Biochemist: The site on this DUF1902 domain-containing protein from Paracoccus is largely helical, with greasy side chains set among charged ones. How does a nanobody cover the former while satisfying the latter?

The target is: MSEAPIVVKVGWDGGAGVWVATSDDVRGLAVEADDFAKLNEKVKLALYDLIELNGFPHKGDEIPLNLVKEDTLSFAECA

The starting nanobody is: DVQLQESGGGSVQAGGSLTLSCTASGLIESIYSEGWYRQAPGKERELIATIFVEGQTAYKDSVQGRFIITRDNTGDNTKSTVTLQMNRLKPEDTAVYYCNTLDPSPRTRTWGQGTRVTVSS

Structural biologist: Its CDR loops and framework both take part. Every structure and binding outcome here is computed, with nothing measured. Numbering runs sequentially along each chain, without an antibody scheme. Mutations are always in the binder, and each variant is built on the reference, the best design so far.

Biochemist: Is Tyr32Trp+Pro104Val an upgrade?

Structural biologist: No, a predicted downgrade. In CDR1, tryptophan still covers target Lys42, Leu45 and Ala46, but its backbone hydrogen bond goes to Leu45 instead of Lys42. In CDR3, valine meets Leu45 as proline did. Such similar contacts hardly explain the decline.

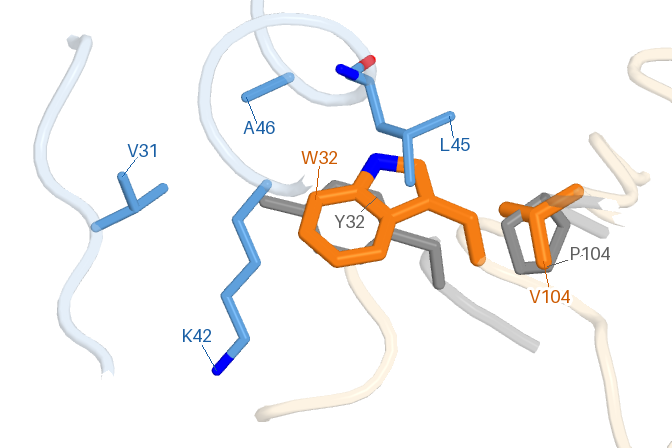
Tyr32Trp+Pro104Val near target Lys42, Leu45 and Ala46, with old side chains gray, new ones orange and target residues blue. Here and below, any dashes link polar atoms that lie close in one sampled model; the discussion ignores those that don't recur across predictions.

Biochemist: Tell me whether Tyr59Leu+Arg109His gains or loses affinity.

Structural biologist: It loses predicted affinity. Position 59 in CDR2 keeps its main-chain hydrogen bond to target Asn54. In CDR3, however, the shorter, mostly neutral histidine gives up arginine's salt bridges to target Asp49 and Glu52, the likelier cause.

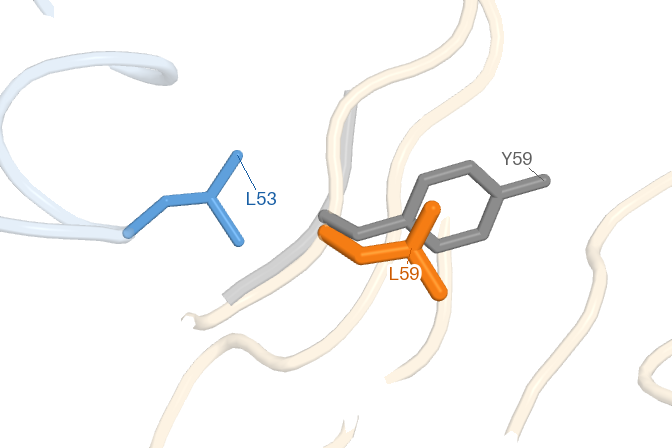
Tyr59Leu beside target Leu53.

Biochemist: Does Tyr32Asn+Leu102Ile+Arg107Gly reduce affinity?

Structural biologist: Yes, modelled affinity decreases. Asn32 reaches only target Leu45, and glycine abandons Arg107's contact with target Tyr48. Position 102, also in CDR3, stays marginal. Smaller side chains probably leave too much helix uncovered.

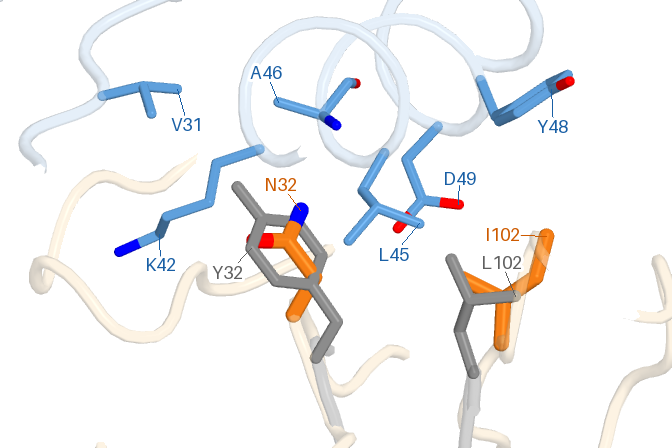
Tyr32Asn+Leu102Ile near target Lys42, Leu45, Ala46 and Asp49.

Biochemist: Tyr32Asn+Glu54Lys+Tyr59Gln would impair recognition. True?

Structural biologist: True, as predicted. Asn32 again covers less, while Gln59 keeps the main-chain bond. Reversing the charge at 54 in CDR2 removes a salt bridge to target Lys42, and the new lysine lies against target Glu32 instead.

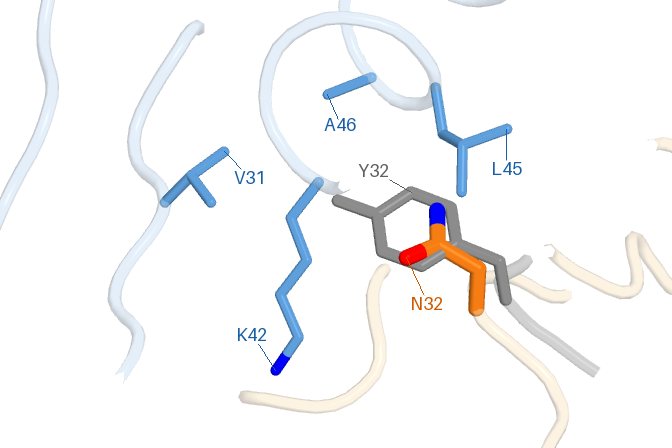
Tyr32Asn near target Lys42, Leu45 and Ala46.

Biochemist: Is Tyr32Thr+Glu54Asp+Arg109Leu an upgrade?

Structural biologist: No, a large predicted downgrade, with no reliable placement of the binder. It removes an aromatic ring, shortens the acid that reached target Lys42 and strips the charge facing target Asp49 and Glu52. Any could matter.

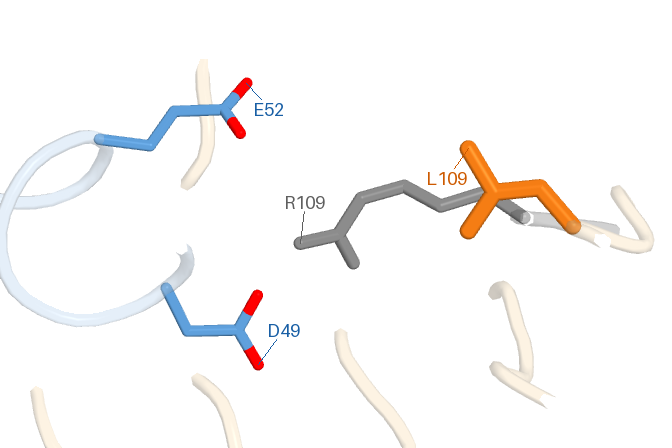
Arg109Leu laid onto the earlier design's pose, beside target Asp49 and Glu52.

Biochemist: Does Glu54Asn+Ala58Met gain or lose affinity?

Structural biologist: It loses heavily in the prediction, and the pose becomes uncertain. Asparagine cannot form the salt bridge to target Lys42. Ala58 in CDR2 only grazed target Leu50 and Leu53, but methionine may need more room than exists there.

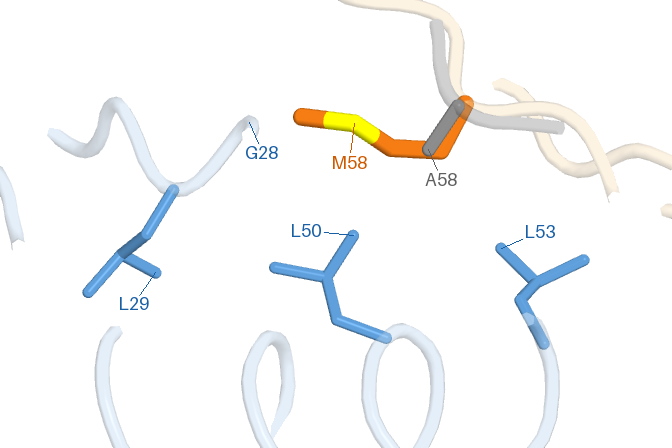
Ala58Met near target Leu50 and Leu53.

Biochemist: Does Glu54Pro+Arg107Pro+Arg109Thr reduce affinity?

Structural biologist: Yes, predicted affinity falls sharply, leaving no trustworthy complex. The side chains that bridged to target Lys42, Asp49 and Glu52 are gone, and two prolines constrain the loops. Their separate effects are unknown.

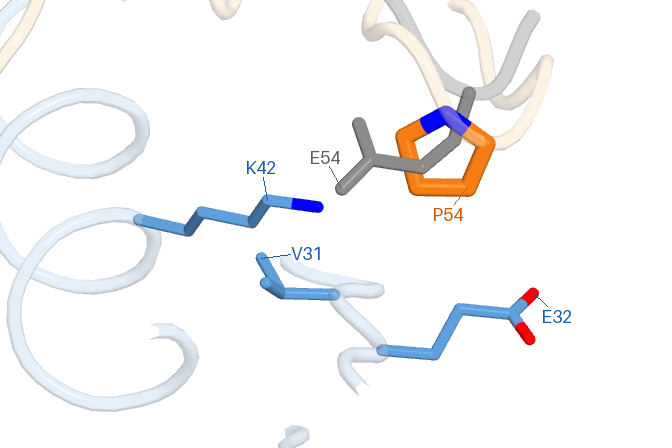
Glu54Pro near target Glu32 and Lys42.

Biochemist: Phe52Glu+Tyr59Ile+Leu102Thr would impair recognition. True?

Structural biologist: Not true; predicted recognition stays about steady. In CDR2, Phe52 rested on target Ala46, Asp49 and Leu50, whereas glutamate just brushes Ala46. Ile59 loses the bond to target Asn54, and Thr102 makes no lasting contact. A new salt bridge from binder Arg107 to target Asp49 may compensate. The reference remains the starting design.

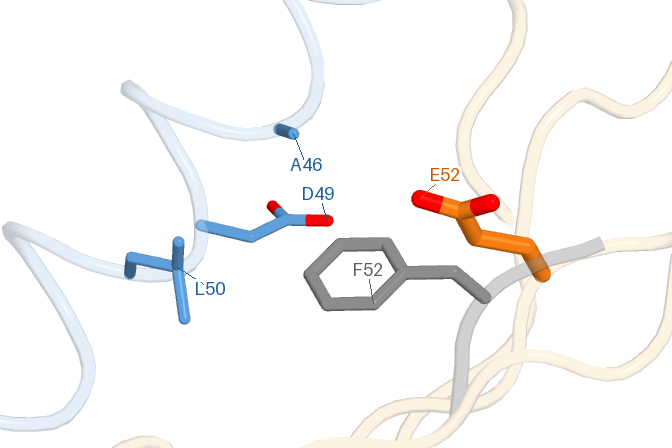
Phe52Glu near target Ala46, Asp49 and Leu50.

Biochemist: Is Ser33Thr+Phe52Leu+Arg109Thr an upgrade?

Structural biologist: No, a steep predicted downgrade without a dependable pose. All three original residues touched target Asp49: Ser33 in CDR1 by hydrogen bonding, Phe52 by packing and Arg109 by charge. Disturbing them together may leave that carboxylate poorly partnered.

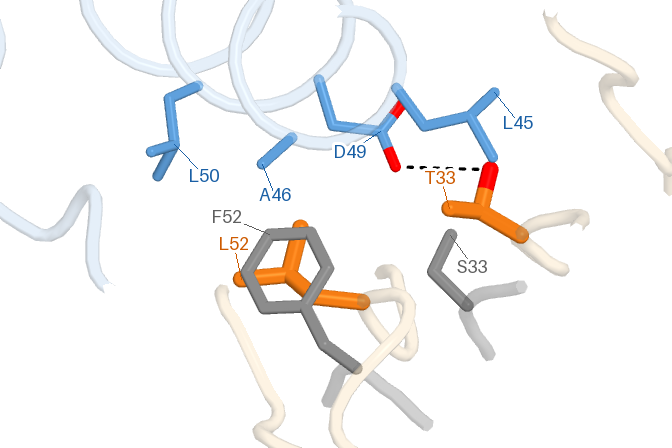
Phe52Leu+Ser33Thr near target Ala46, Asp49 and Leu50.

Biochemist: Tell me whether Tyr32Phe+Asp103Asn+Arg107Pro gains or loses affinity.

Structural biologist: It gains predicted affinity and becomes the reference. Phe32 keeps tyrosine's packing without its hydrogen bond. Pro107 covers target Leu45 as well as Tyr48, and Asn103 in CDR3 now grazes Leu45. Binder Leu102 also settles onto Leu45, and binder Ser105 hydrogen-bonds to target Glu41. Better burial of that leucine is a plausible reason, though no single mutation can claim it.

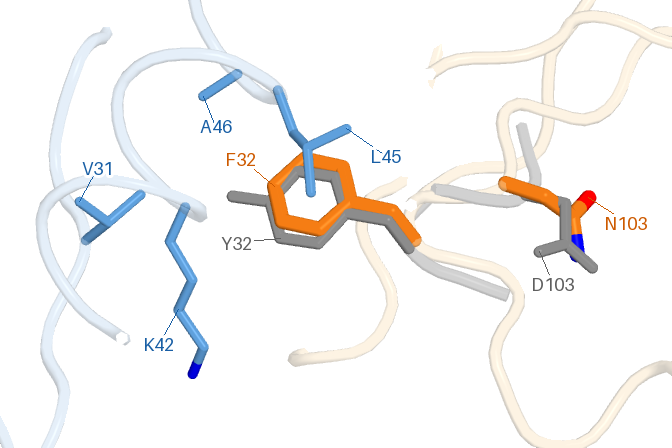
Tyr32Phe+Asp103Asn near target Lys42, Leu45 and Ala46.

Biochemist: Does Phe32Tyr+Pro107Lys reduce affinity?

Structural biologist: Yes, computed affinity decreases. Tyrosine restores the hydrogen bond to target Lys42's backbone, but Lys107 touches only target Tyr48, letting go of Leu45. Binder Ser105 also loses its bond. The regained interaction apparently cannot offset these losses.

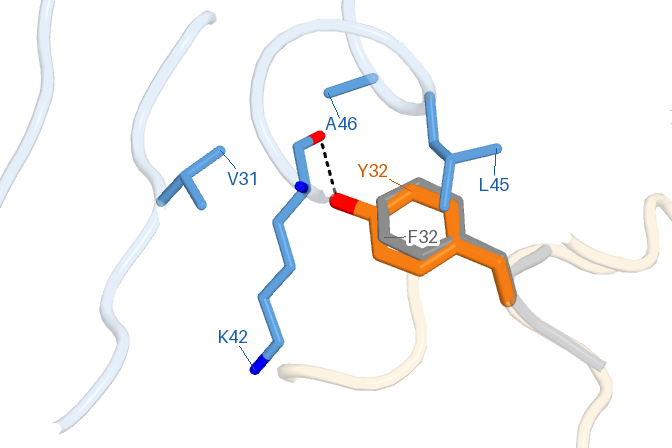
Phe32Tyr near target Lys42, Leu45 and Ala46.

Biochemist: Ser33Pro+Pro107Glu would impair recognition. True?

Structural biologist: True, and severely in the model. Pro33 touches target Leu45 but has no hydroxyl for target Asp49. Glu107 hydrogen-bonds to target Tyr48 yet leaves Leu45. Binder Phe32 also slips off target Leu45 and Ala46, suggesting that proline distorts CDR1.

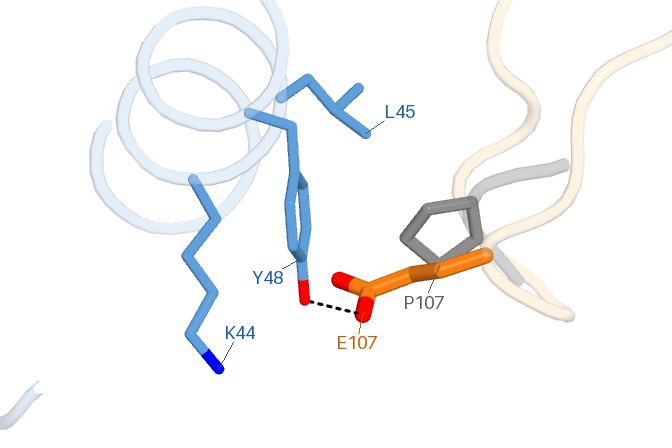
Pro107Glu near target Lys44, Leu45 and Tyr48.

Biochemist: Is Phe32Tyr+Pro104Arg+Pro107Phe an upgrade?

Structural biologist: No, a predicted downgrade. Arg104 and Phe107 preserve the prolines' contacts with target Leu45 and, for 107, Tyr48. Tyr32 misses target Lys42, however, and binder Ser105 loses its bond. Removing both prolines might also loosen CDR3.

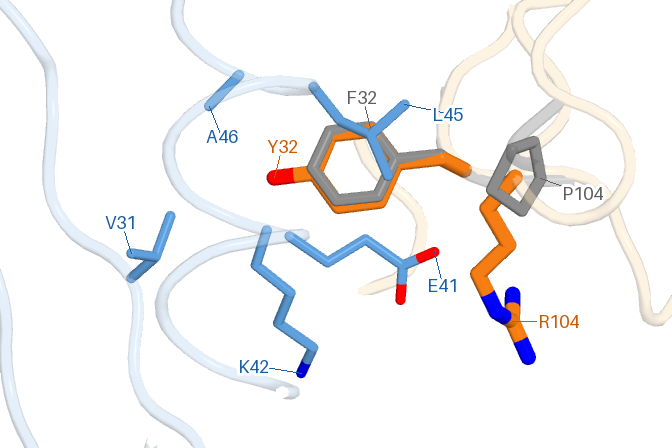
Phe32Tyr+Pro104Arg near target Glu41, Lys42, Leu45 and Ala46.

Biochemist: Does Thr50Asp+Phe52Tyr+Asn103Leu gain or lose affinity?

Structural biologist: It loses a great deal of predicted affinity. Thr50 in CDR2 hydrogen-bonded to target Asp49; aspartate puts a like charge there, which should repel. Tyr52 only skims the patch that phenylalanine covered, and Leu103 loses the light touch on target Leu45.

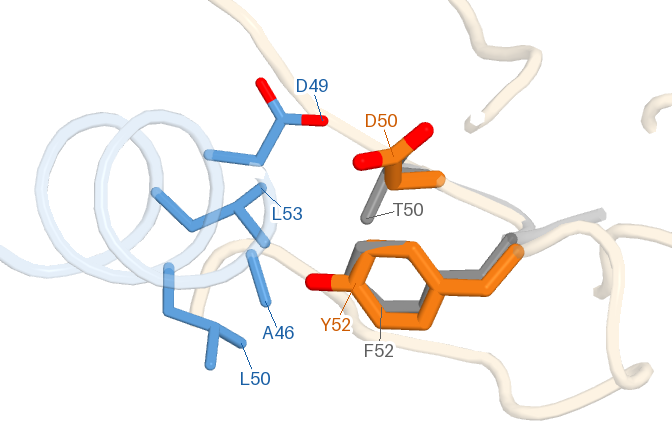
Phe52Tyr+Thr50Asp near target Ala46, Asp49 and Leu50.

Biochemist: Does Pro104Ser+Thr108Ser reduce affinity?

Structural biologist: No, predicted affinity increases, and this becomes the reference. Ser104 touches target Leu45 less than proline did, and position 108 in CDR3 has no lasting contact either way. Binder Gln56 in CDR2 picks up a hydrogen bond to target Gly28's backbone, but local contacts do not explain the gain.

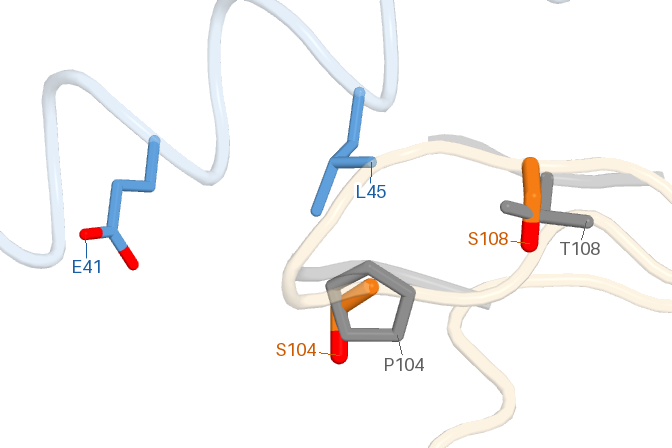
Pro104Ser+Thr108Ser near target Glu41 and Leu45.

Biochemist: Glu29Ser+Gln56Lys+Ser105Leu would impair recognition. True?

Structural biologist: Not true; modelled recognition is about level, so the reference stays. Positions 29 in CDR1 and 105 in CDR3 hold no stable contact before or after. Lys56 loses the bond to target Gly28, and bonds to target Leu53 and Asn54 disappear while one forms to target Glu52. This edge seems adaptable.

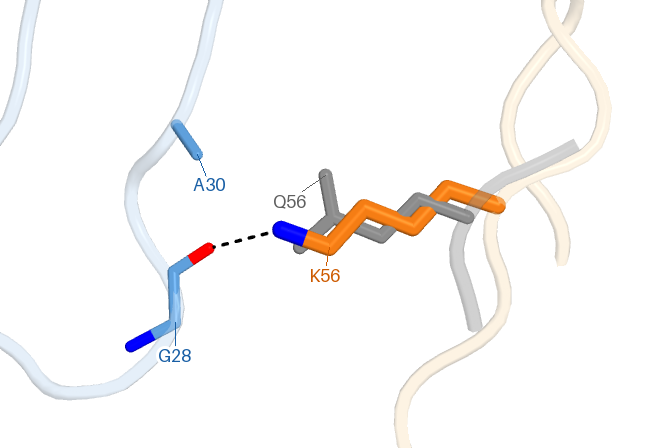
Gln56Lys near target Gly28 and Ala30.

Biochemist: Is Glu54Asp+Gln56Arg+Pro107Tyr an upgrade?

Structural biologist: No, a predicted downgrade. Arg56 bonds to the backbone of both target Gly28 and Ala30, and Tyr107 still covers target Leu45 and Tyr48. But Asp54, one methylene shorter, loses the salt bridge to target Lys42, suggesting that reach matters alongside charge. Bonds to target Asn54 also vanish.

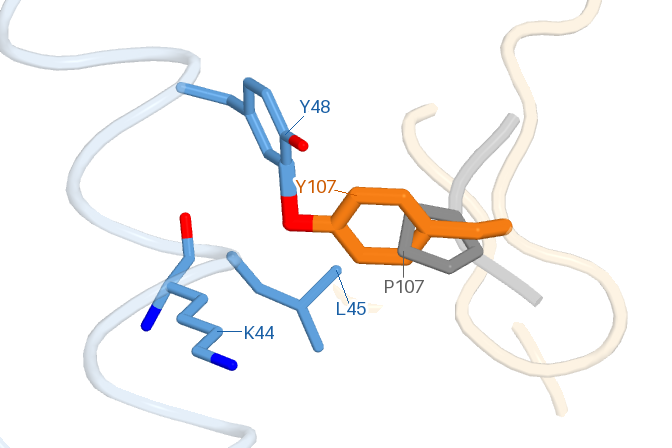
Pro107Tyr near target Lys44, Leu45 and Tyr48.

Biochemist: Tell me whether Phe52Tyr+Gln56Ser+Arg109Asn gains or loses affinity.

Structural biologist: It loses predicted affinity badly, with no credible pose. Asparagine cannot replace arginine's salt bridges to target Asp49 and Glu52. Tyr52 adds a hydroxyl near nonpolar surface, and Ser56 may fall short of target Gly28.

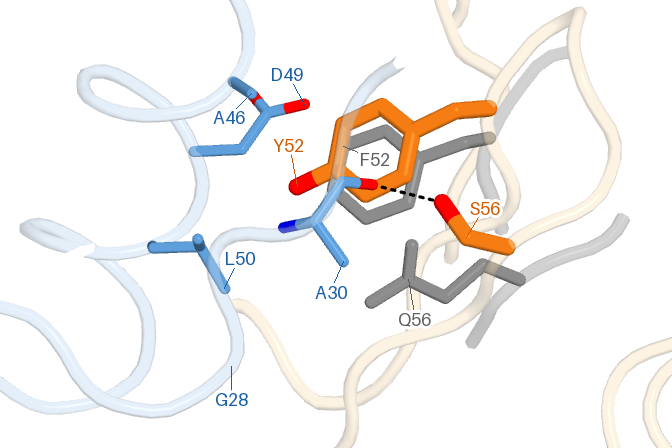
Phe52Tyr+Gln56Ser near target Gly28, Ala46, Asp49 and Leu50.

Biochemist: Which design comes out best?

Structural biologist: The one carrying Tyr32Phe+Asp103Asn+Pro104Ser+Arg107Pro+Thr108Ser. It is predicted to outperform the start, with moderate confidence in its interface.

Its sequence is: DVQLQESGGGSVQAGGSLTLSCTASGLIESIFSEGWYRQAPGKERELIATIFVEGQTAYKDSVQGRFIITRDNTGDNTKSTVTLQMNRLKPEDTAVYYCNTLNSSPPSRTWGQGTRVTVSS

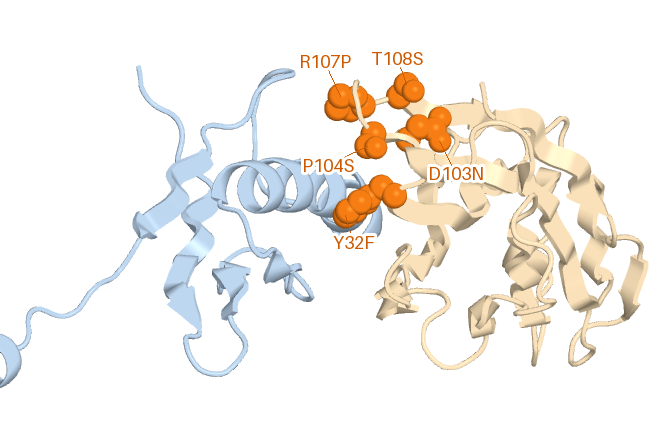
The whole final complex, with the target pale blue, the binder pale orange and side chains that differ from the start as orange spheres.

Biochemist: So what does this target want from a binder?

Structural biologist: The predictions favor nonpolar cover for the helix, with well-placed charges around it. Binder Phe32 lies across target Lys42, Leu45 and Ala46, while Leu102 and Pro107 cover target Leu45 and Tyr48. Binder Arg109 pairs with target Asp49 and Glu52, and binder Glu54 with target Lys42. Every variant replacing either charged residue fares worse, although mutations always come in groups, so individual credit is inferred.

Small hydroxyl side chains at binder 33 and 50 suit target Asp49. Binder Phe52 packs beside them, though one variant loses it without predicted cost. Framework Tyr37, Leu47, Lys60 and Asp61 add contacts, but their replacement is untested. The predictions argue against shrinking position 32, putting an acid at 50 or proline at 33, replacing Pro107, shortening Glu54 or removing the charge at 54 or 109.